Interviewer: The target is the bacillithiol system protein YtxJ from an unclassified Bacteroidota, possibly just one domain: MKWIEINNTRELEQFLANADKTQPLIIFKHSTRCSVSRMSKQLFEGEWKNDKEVYLINVVENRETSNSVASKFGIQHESPQILVIKNGRCIYDASHSMIDANTVSGYM

The starting design is a 94-residue minibinder: SERARRVSLVYLRELVEILRRFGMEEYAEELRRAADAAERGGDVAEALEAAIRALRELMRRQGISEADEPDDSFPGAFPLFLEELRKLYRLVRQ

Computed backbone of the complex, before any changes:
Amino acid sequence: MKWIEINNTRELEQFLANADKTQPLIIFKHSTRCSVSRMSKQLFEGEWKNDKEVYLINVVENRETSNSVASKFGIQHESPQILVIKNGRCIYDASHSMIDANTVSGYM
Amino acid sequence: SERARRVSLVYLRELVEILRRFGMEEYAEELRRAADAAERGGDVAEALEAAIRALRELMRRQGISEADEPDDSFPGAFPLFLEELRKLYRLVRQ
């Protein structure tokens, strides 16, 4: 699978603005210092059987970007957290042990 | 559910390594044996109970309260880890 890092709010806005409106944009918020987040990311990587890229926000290094996702879509910030964005709206989110690659694949 | 079982095993294996990192070898070995048994078809709920006991003891030794707000640091995320073990326990019992 392919991770694309979002490193600041400008990149976030650019990826959202350039997204194909007919396809979901998937954001994974990851804390590199948290074992729960590391386990969730590893499980997701192993279960993701799709060639679609998933966007990654390192919440430790890019707190502002992570918070702007929460404010933009009205979804309480969590880490780890996955968000499925389609047509400018968050249509699904899940956090911690509930992050499931098979569920996310169902939105594509 | 089958996924809750798989996720539980991942959490159990990670906690074994955490316990070893903190020098809690007897707890780590007991948990490893419980996780091995669960992987072979044994009761994953029993292994999760052992994990909850071991993590609570580790937290006590580190001065971390179950009521502390978790943060993104290691070991500041242990209250979150404990909460997730309890969620998994409830899910595998359903």
């Amino acid at each position: 699978m392919k991770w694309i890092e979002i490193n600041n709010t400008r990149e976030l806005e650019q990826f959202l603005a350039n997204a194909d409106k007919t396809q979901p944009l998937i954001i994974f918020k990851h804390s590199t210092r948290c074992s729960v987040s590391r386990m969730s990311k590893q499980l997701f990587e192993g279960e993701w059987k799709n060639d679609k890229e998933v966007y990654l926000i390192n919440v430790v290094e890019n707190r502002e970007t992570s918070n702007s996702v929460a404010s933009k879509f009205g979804i309480q910030h969590e880490s780890p957290q996955i968000l499925v964005i389609k047509n400018g709206r968050c249509i699904y989110d899940a956090s911690h042990s509930m992050i499931d690659a098979n569920t996310v694949s169902g939105y594509m | 559910s089958e996924r809750a079982r798989r996720v539980s095993l991942v959490y159990l294996r990670e906690l074994v390594e955490i316990l070893r990192r903190f020098g809690m070898e007897e707890y780590a070995e007991e948990l490893r044996r419980a996780a091995d048994a669960a992987e072979r078809g044994g009761d994953v709920a029993e292994a999760l109970e052992a994990a909850i006991r071991a993590l609570r003891e580790l937290m006590r030794r580190q001065g971390i309260s179950e009521a502390d707000e978790p943060d993104d640091s290691f070991p500041g995320a242990f209250p979150l880890f404990l909460e997730e073990l309890r969620k998994l326990y409830r899910l595998v019992r359903q």

Where do they meet?

Designer: The binder's first and fourth helices cover the target's helical Val36, Met39 and Leu43 and reach its loop around His96 and Ser97. Charged target residues, including Arg38, Glu47, Arg63 and Asp100, border the site. All structures and binding effects here are computed, not measured.

Interviewer: What happens when the binder changes Arg3 to Trp, Phe81 to Lys and Glu84 to Pro?

Designer: This is expected to reduce affinity sharply, and no reliable pose emerges. Trp cannot reproduce Arg3's salt bridges to target Glu47 and Asp100. Lys puts charge where Phe81 covers target Val36 and Met39, and proline tends to disrupt helices. Any of these could contribute.

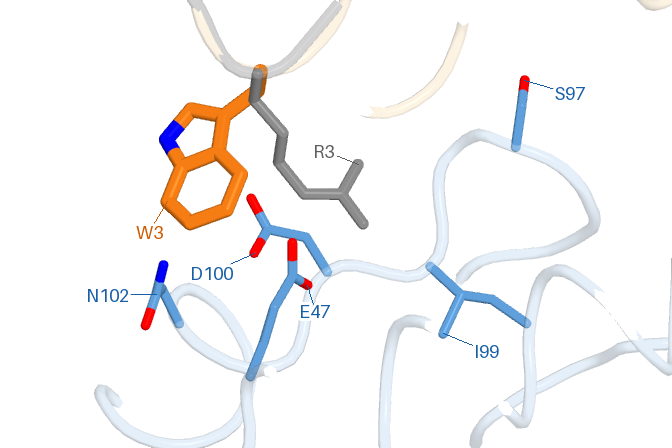
Arg3 to Trp, with target Glu47 and Asp100; old side chains are gray, new ones orange and target residues blue. These views use one predicted model apiece and draw its polar contacts as dashes; the discussion ignores those that don't recur across predictions.

Interviewer: Asp72 to Glu with Leu80 to Phe?

Designer: That comes out far behind in the prediction. In the binder's loop, Glu72 keeps the salt bridge to target Arg63 and adds a hydrogen bond to target His77. Phe80 touches more of the target than Leu does, but binder Ala77 loses target Cys34 and binder Phe81 loses target Ser35. The ring may crowd its neighbors.

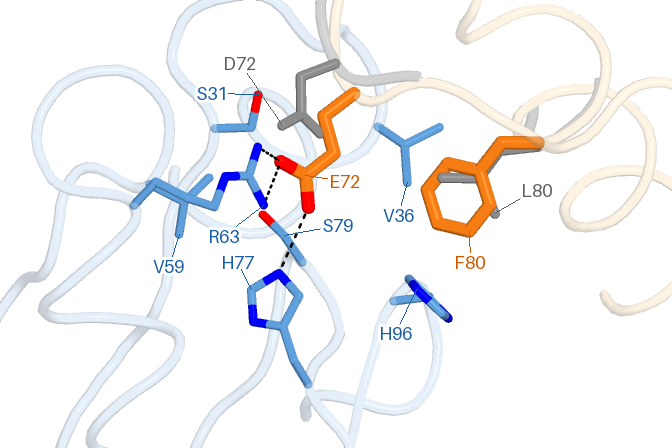
Asp72 to Glu and Leu80 to Phe, with target Val36, Arg63, His77 and His96.

Interviewer: Val7 to Ile and Glu84 to Ser?

Designer: They are predicted to destabilize the complex severely, leaving its arrangement uncertain. Val7 rests on target Leu43, where Ile adds a little bulk. Glu84 lies against target His96 and hydrogen-bonds to target Ser97, which serine may be too short to reach.

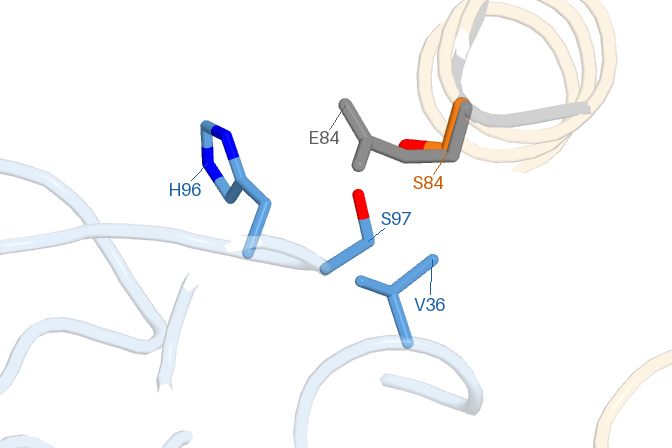
Glu84 to Ser, with target Val36, His96 and Ser97.

Interviewer: How about Glu14 to Asp, Asp72 to Glu and Ser73 to Thr?

Designer: Affinity is expected to fall greatly. On the first helix, Asp14 preserves the salt bridge to target Arg38, but nearby binder Tyr11 loses target Ser97. Glu72 here rests only on target Ser79, without the Arg63 bridge, and Thr73 makes no lasting contact.

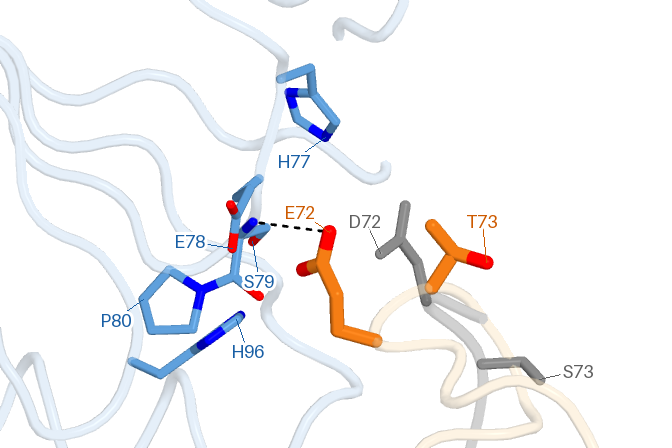
Asp72 to Glu and Ser73 to Thr, with target His77, Ser79 and His96.

Interviewer: Arg3 to Tyr, Leu80 to Ile and Phe81 to Val?

Designer: The prediction puts this far behind, with no dependable pose. Tyr lacks the charge for Arg3's bridges. Ile and Val branch close to the backbone and may cover target Val36 less well than Leu80 and Phe81 do.

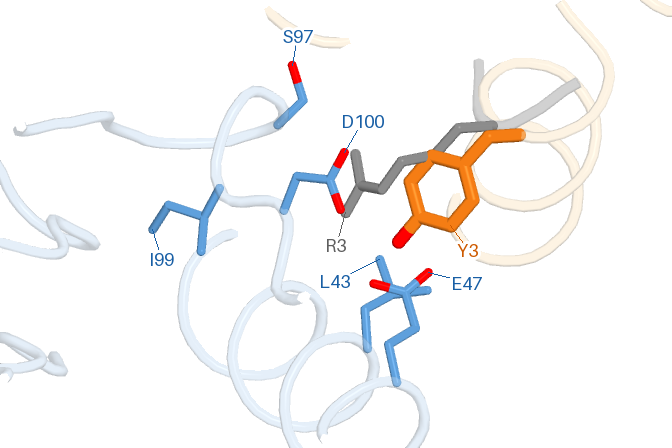
Arg3 to Tyr, with target Leu43, Glu47 and Asp100.

Interviewer: Phe74 to Leu, Glu84 to Leu and Leu88 to Phe?

Designer: Strong destabilization is predicted, and the binder's placement is unclear. Phe74 and Leu88 only graze the target, so suspicion falls on Leu84, whose side chain cannot hydrogen-bond to target Ser97.

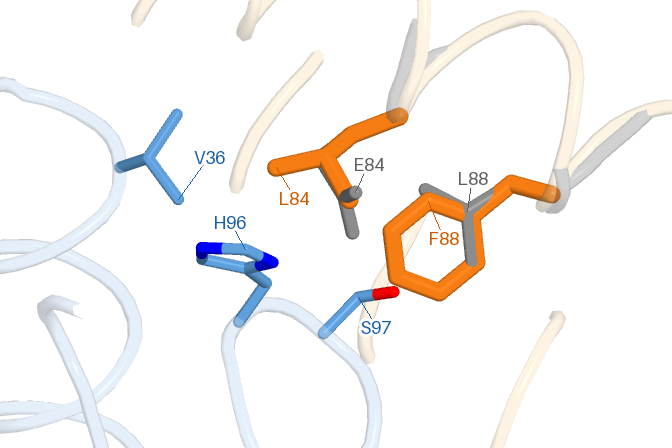
Glu84 to Leu and Leu88 to Phe, with target His96 and Ser97.

Interviewer: Asp72 to Asn with Glu84 to Arg?

Designer: This also lands far behind, without a trustworthy predicted pose. Neutral Asn cannot form Asp72's salt bridge with target Arg63, and Arg84 puts a hydrogen-bond donor where Glu offers acceptors to target Ser97.

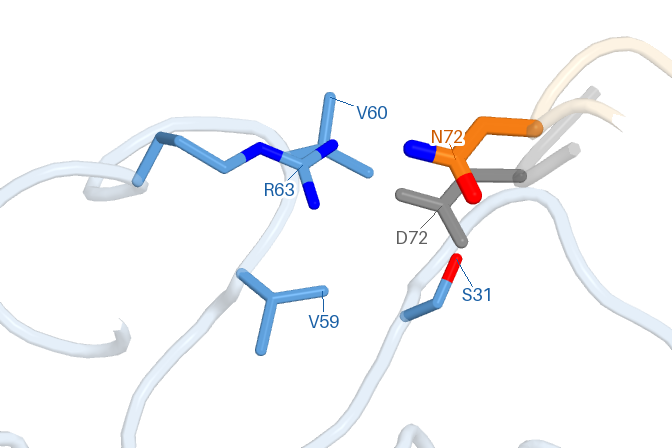
Asp72 to Asn, with target Ser31 and Arg63.

Interviewer: Glu14 to Asp and Leu91 to Phe?

Designer: The pair is expected to reduce affinity greatly. Asp14 still pairs with target Arg38 and hydrogen-bonds to target Ser35, while binder Tyr11 again leaves target Ser97. Phe91 loses Leu's faint touch on target Met98. These small shifts do not explain so large a drop.

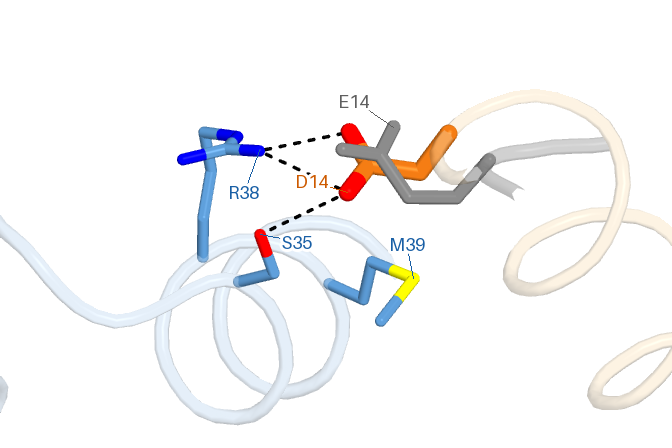
Glu14 to Asp, with target Ser35, Arg38 and Met39.

Interviewer: Arg3 to Asn, Asp72 to Thr and Ala77 to Val?

Designer: That design comes out behind in the prediction, and its pose shifts. Asn3 hydrogen-bonds to target Glu47 and Leu43, and Val77 meets target Val36. But the salt bridges from binder positions 3, 6 and 72 disappear, as does binder Val10's packing. The new contacts apparently do not compensate.

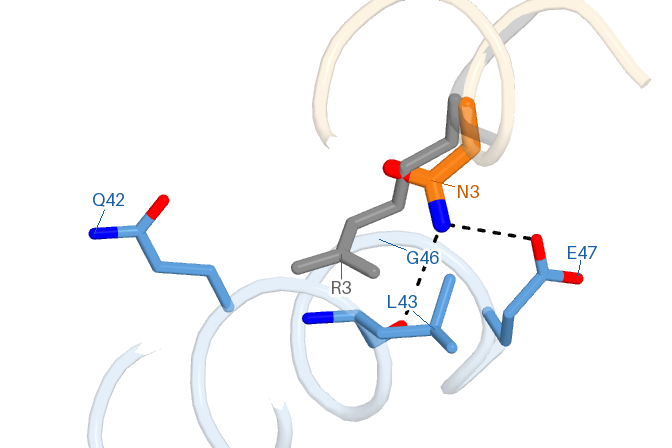
Arg3 to Asn, with target Leu43, Gly46 and Glu47.

Interviewer: Glu14 to Ile, Glu84 to Gln and Leu91 to Met?

Designer: They are predicted to destabilize the complex badly, with no settled pose. Ile14 cannot pair with target Arg38, and Gln84 keeps Glu's length but drops its charge beside target His96 and Ser97. Position 91 is peripheral.

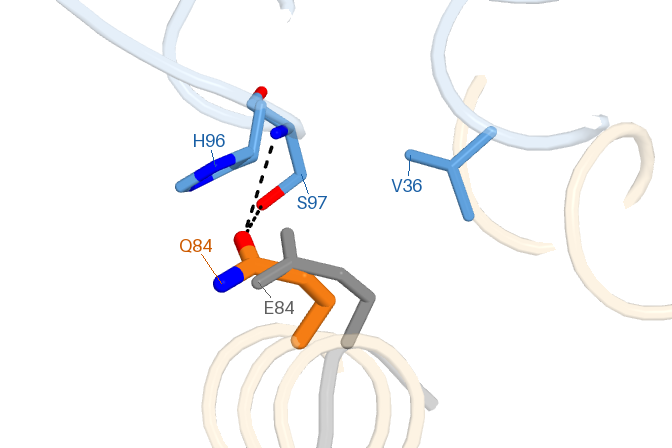
Glu84 to Gln, with target Val36, His96 and Ser97.

Interviewer: Val10 to Phe with Leu80 to Thr?

Designer: Expected affinity goes down. Phe10 adds target Gln42 to Val's contacts with Met39 and Leu43, but the smaller Thr80 loses target His96. Binder Tyr11 also loses target Val36 and Ser97, perhaps because the new ring nudges the first helix.

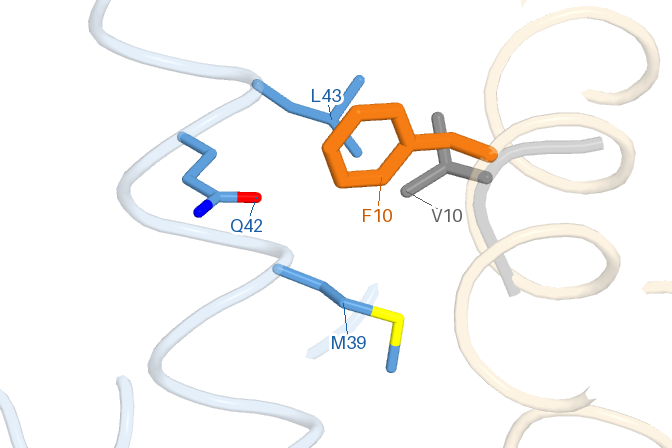
Val10 to Phe, with target Met39, Gln42 and Leu43.

Interviewer: Arg3 to Val and Glu14 to Arg?

Designer: The design falls far behind, and the prediction finds no convincing pose. Val3 cannot make salt bridges, and Arg14 would face target Arg38, likely turning attraction into repulsion.

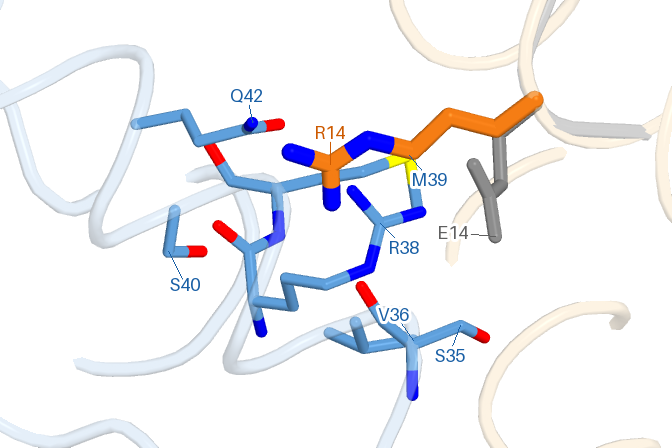
Glu14 to Arg, with target Ser35, Arg38 and Met39.

Interviewer: Val7 to Leu, Tyr11 to Phe and Glu84 to Leu?

Designer: A large loss of affinity is expected, with the pose unresolved. The first two replacements are conservative, though they touch the packing over target Leu43, Val36 and Met39. Leu84 again removes the side chain that bonds to target Ser97.

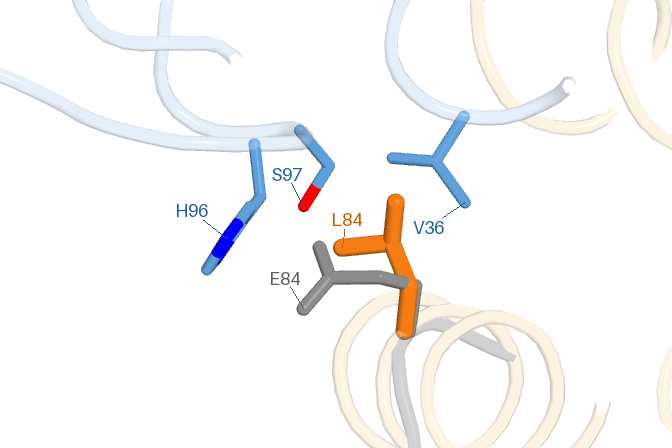
Glu84 to Leu, with target Val36, His96 and Ser97.

Interviewer: Phe74 to Gly and Ala77 to Gln?

Designer: This comes out ahead in the prediction and becomes the best design so far. On the fourth helix, Gln77 keeps Ala's contact with target Cys34, and its amide adds hydrogen bonds to target Ser35. Gly74, like Phe, just brushes target Arg33, but may let the loop relax, since binder Asp72 now reaches target Ser79. Either replacement could be responsible.

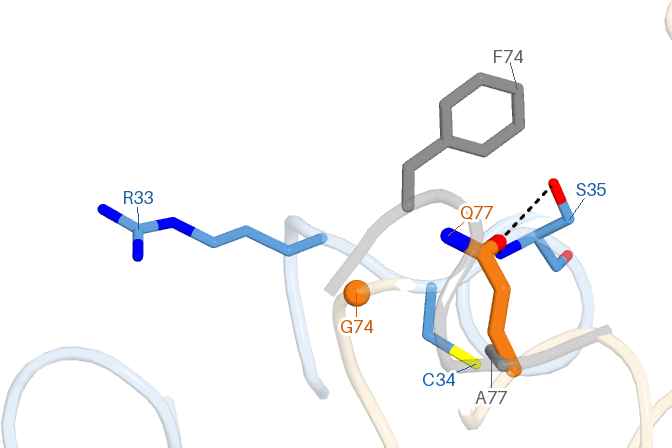
Ala77 to Gln and Phe74 to Gly, with target Arg33, Cys34 and Ser35.

Interviewer: On that design, Glu84 to Asp and Lys87 to Glu?

Designer: They are predicted to destabilize the complex considerably. Asp84 retains the charge and touches target Ser97, but loses the hydrogen bonds and the packing on target His96, suggesting that length matters. Glu87 also gives up Lys's light contact with that target loop.

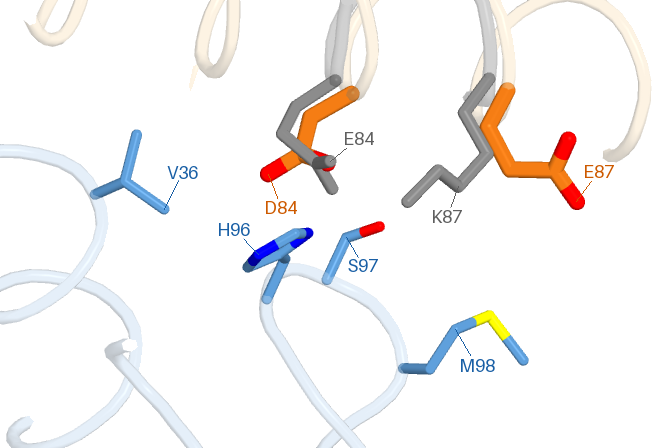
Glu84 to Asp and Lys87 to Glu, with target His96, Ser97 and Met98.

Interviewer: Phe81 to Ile, Glu84 to Asn and Leu88 to Asp?

Designer: That trails the best design so far by a wide margin, with no credible predicted pose. Ile offers less surface than Phe81 to target Val36 and Met39, Asn84 is shorter and neutral, and Asp88 adds charge at the rim.

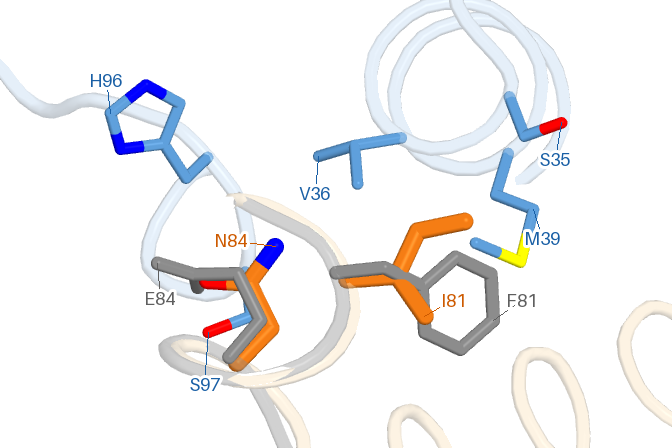
Phe81 to Ile and Glu84 to Asn, with target Val36, Met39, His96 and Ser97.

Interviewer: Glu14 to Asn, Asp68 to Val and Asp72 to Glu?

Designer: These are expected to enhance affinity, and all three carry forward. The longer Glu72 keeps the bridge to target Arg63 and adds contact with target Cys34 and a hydrogen bond to target His77. Asn14 keeps only target Met39, binder Gln77 loses its bonds to target Ser35, and position 68 has no stable contact either way. Glu72 is a plausible contributor, but it also appears in two losing designs, so its value probably depends on context.

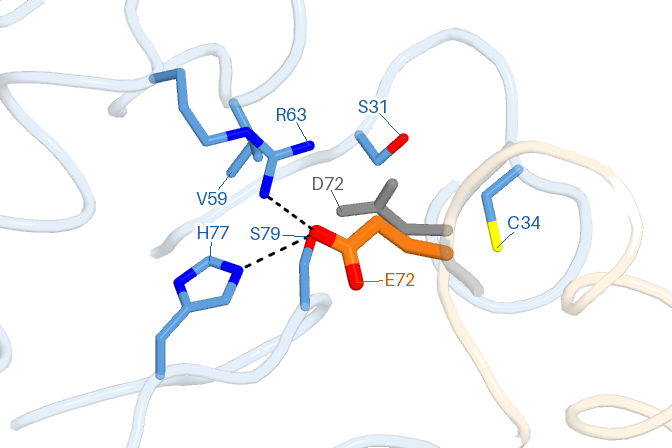
Asp72 to Glu, with target Cys34, Arg63, His77 and Ser79.

Interviewer: Arg3 to Asn, Arg6 to Leu and Glu72 to Leu?

Designer: The prediction places this far behind. Asn3 and Leu6 merely touch target Asp100 and Glu47, where the arginines form salt bridges, and Leu72 loses target Arg63 and His77. Binder Gln77 regains its bonds to target Ser35, apparently too little to compensate.

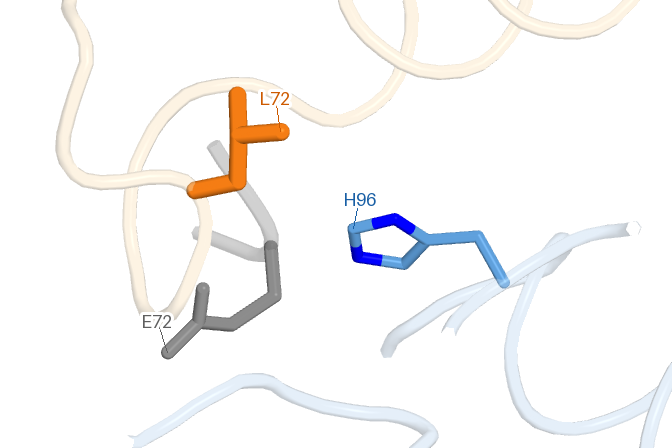
Glu72 to Leu, with target His96.

Interviewer: Which design is best overall?

Designer: The one combining Glu14 to Asn, Asp68 to Val, Asp72 to Glu, Phe74 to Gly and Ala77 to Gln. It comes out far ahead of the start, with a confidently predicted interface: SERARRVSLVYLRNLVEILRRFGMEEYAEELRRAADAAERGGDVAEALEAAIRALRELMRRQGISEAVEPDESGPGQFPLFLEELRKLYRLVRQ

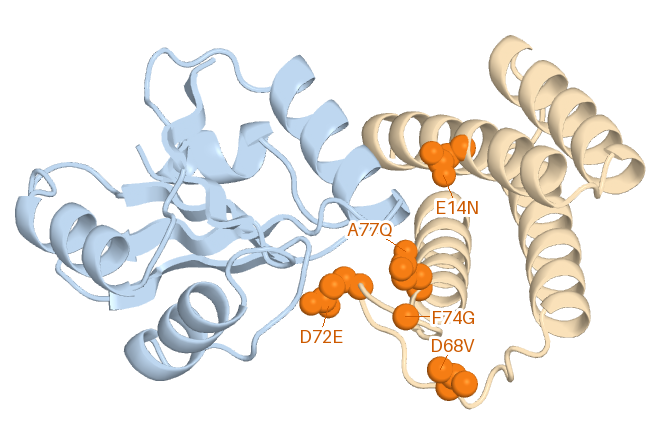
The final complex, with the target pale blue, the binder pale orange and changed side chains as orange spheres.

Interviewer: What does this target want from a binder?

Designer: The predictions favor a hydrophobic center, with binder Val7, Val10, Tyr11, Leu80 and Phe81 covering target Val36, Met39 and Leu43. Around it, they favor positive Arg3 and Arg6 facing target Glu47, with Arg3 also reaching Asp100, an acid at binder position 72 for target Arg63, and the full length of binder Glu84 for target His96 and Ser97. A flexible Gly74 and a polar Gln77 suit the binder together, while its bridge to target Arg38 appears dispensable.

They disfavor resizing the central side chains, removing the charge at binder positions 3 or 72, and replacing Glu84. Every replacement comes with others, so these are patterns across designs, and no residue's effect is isolated.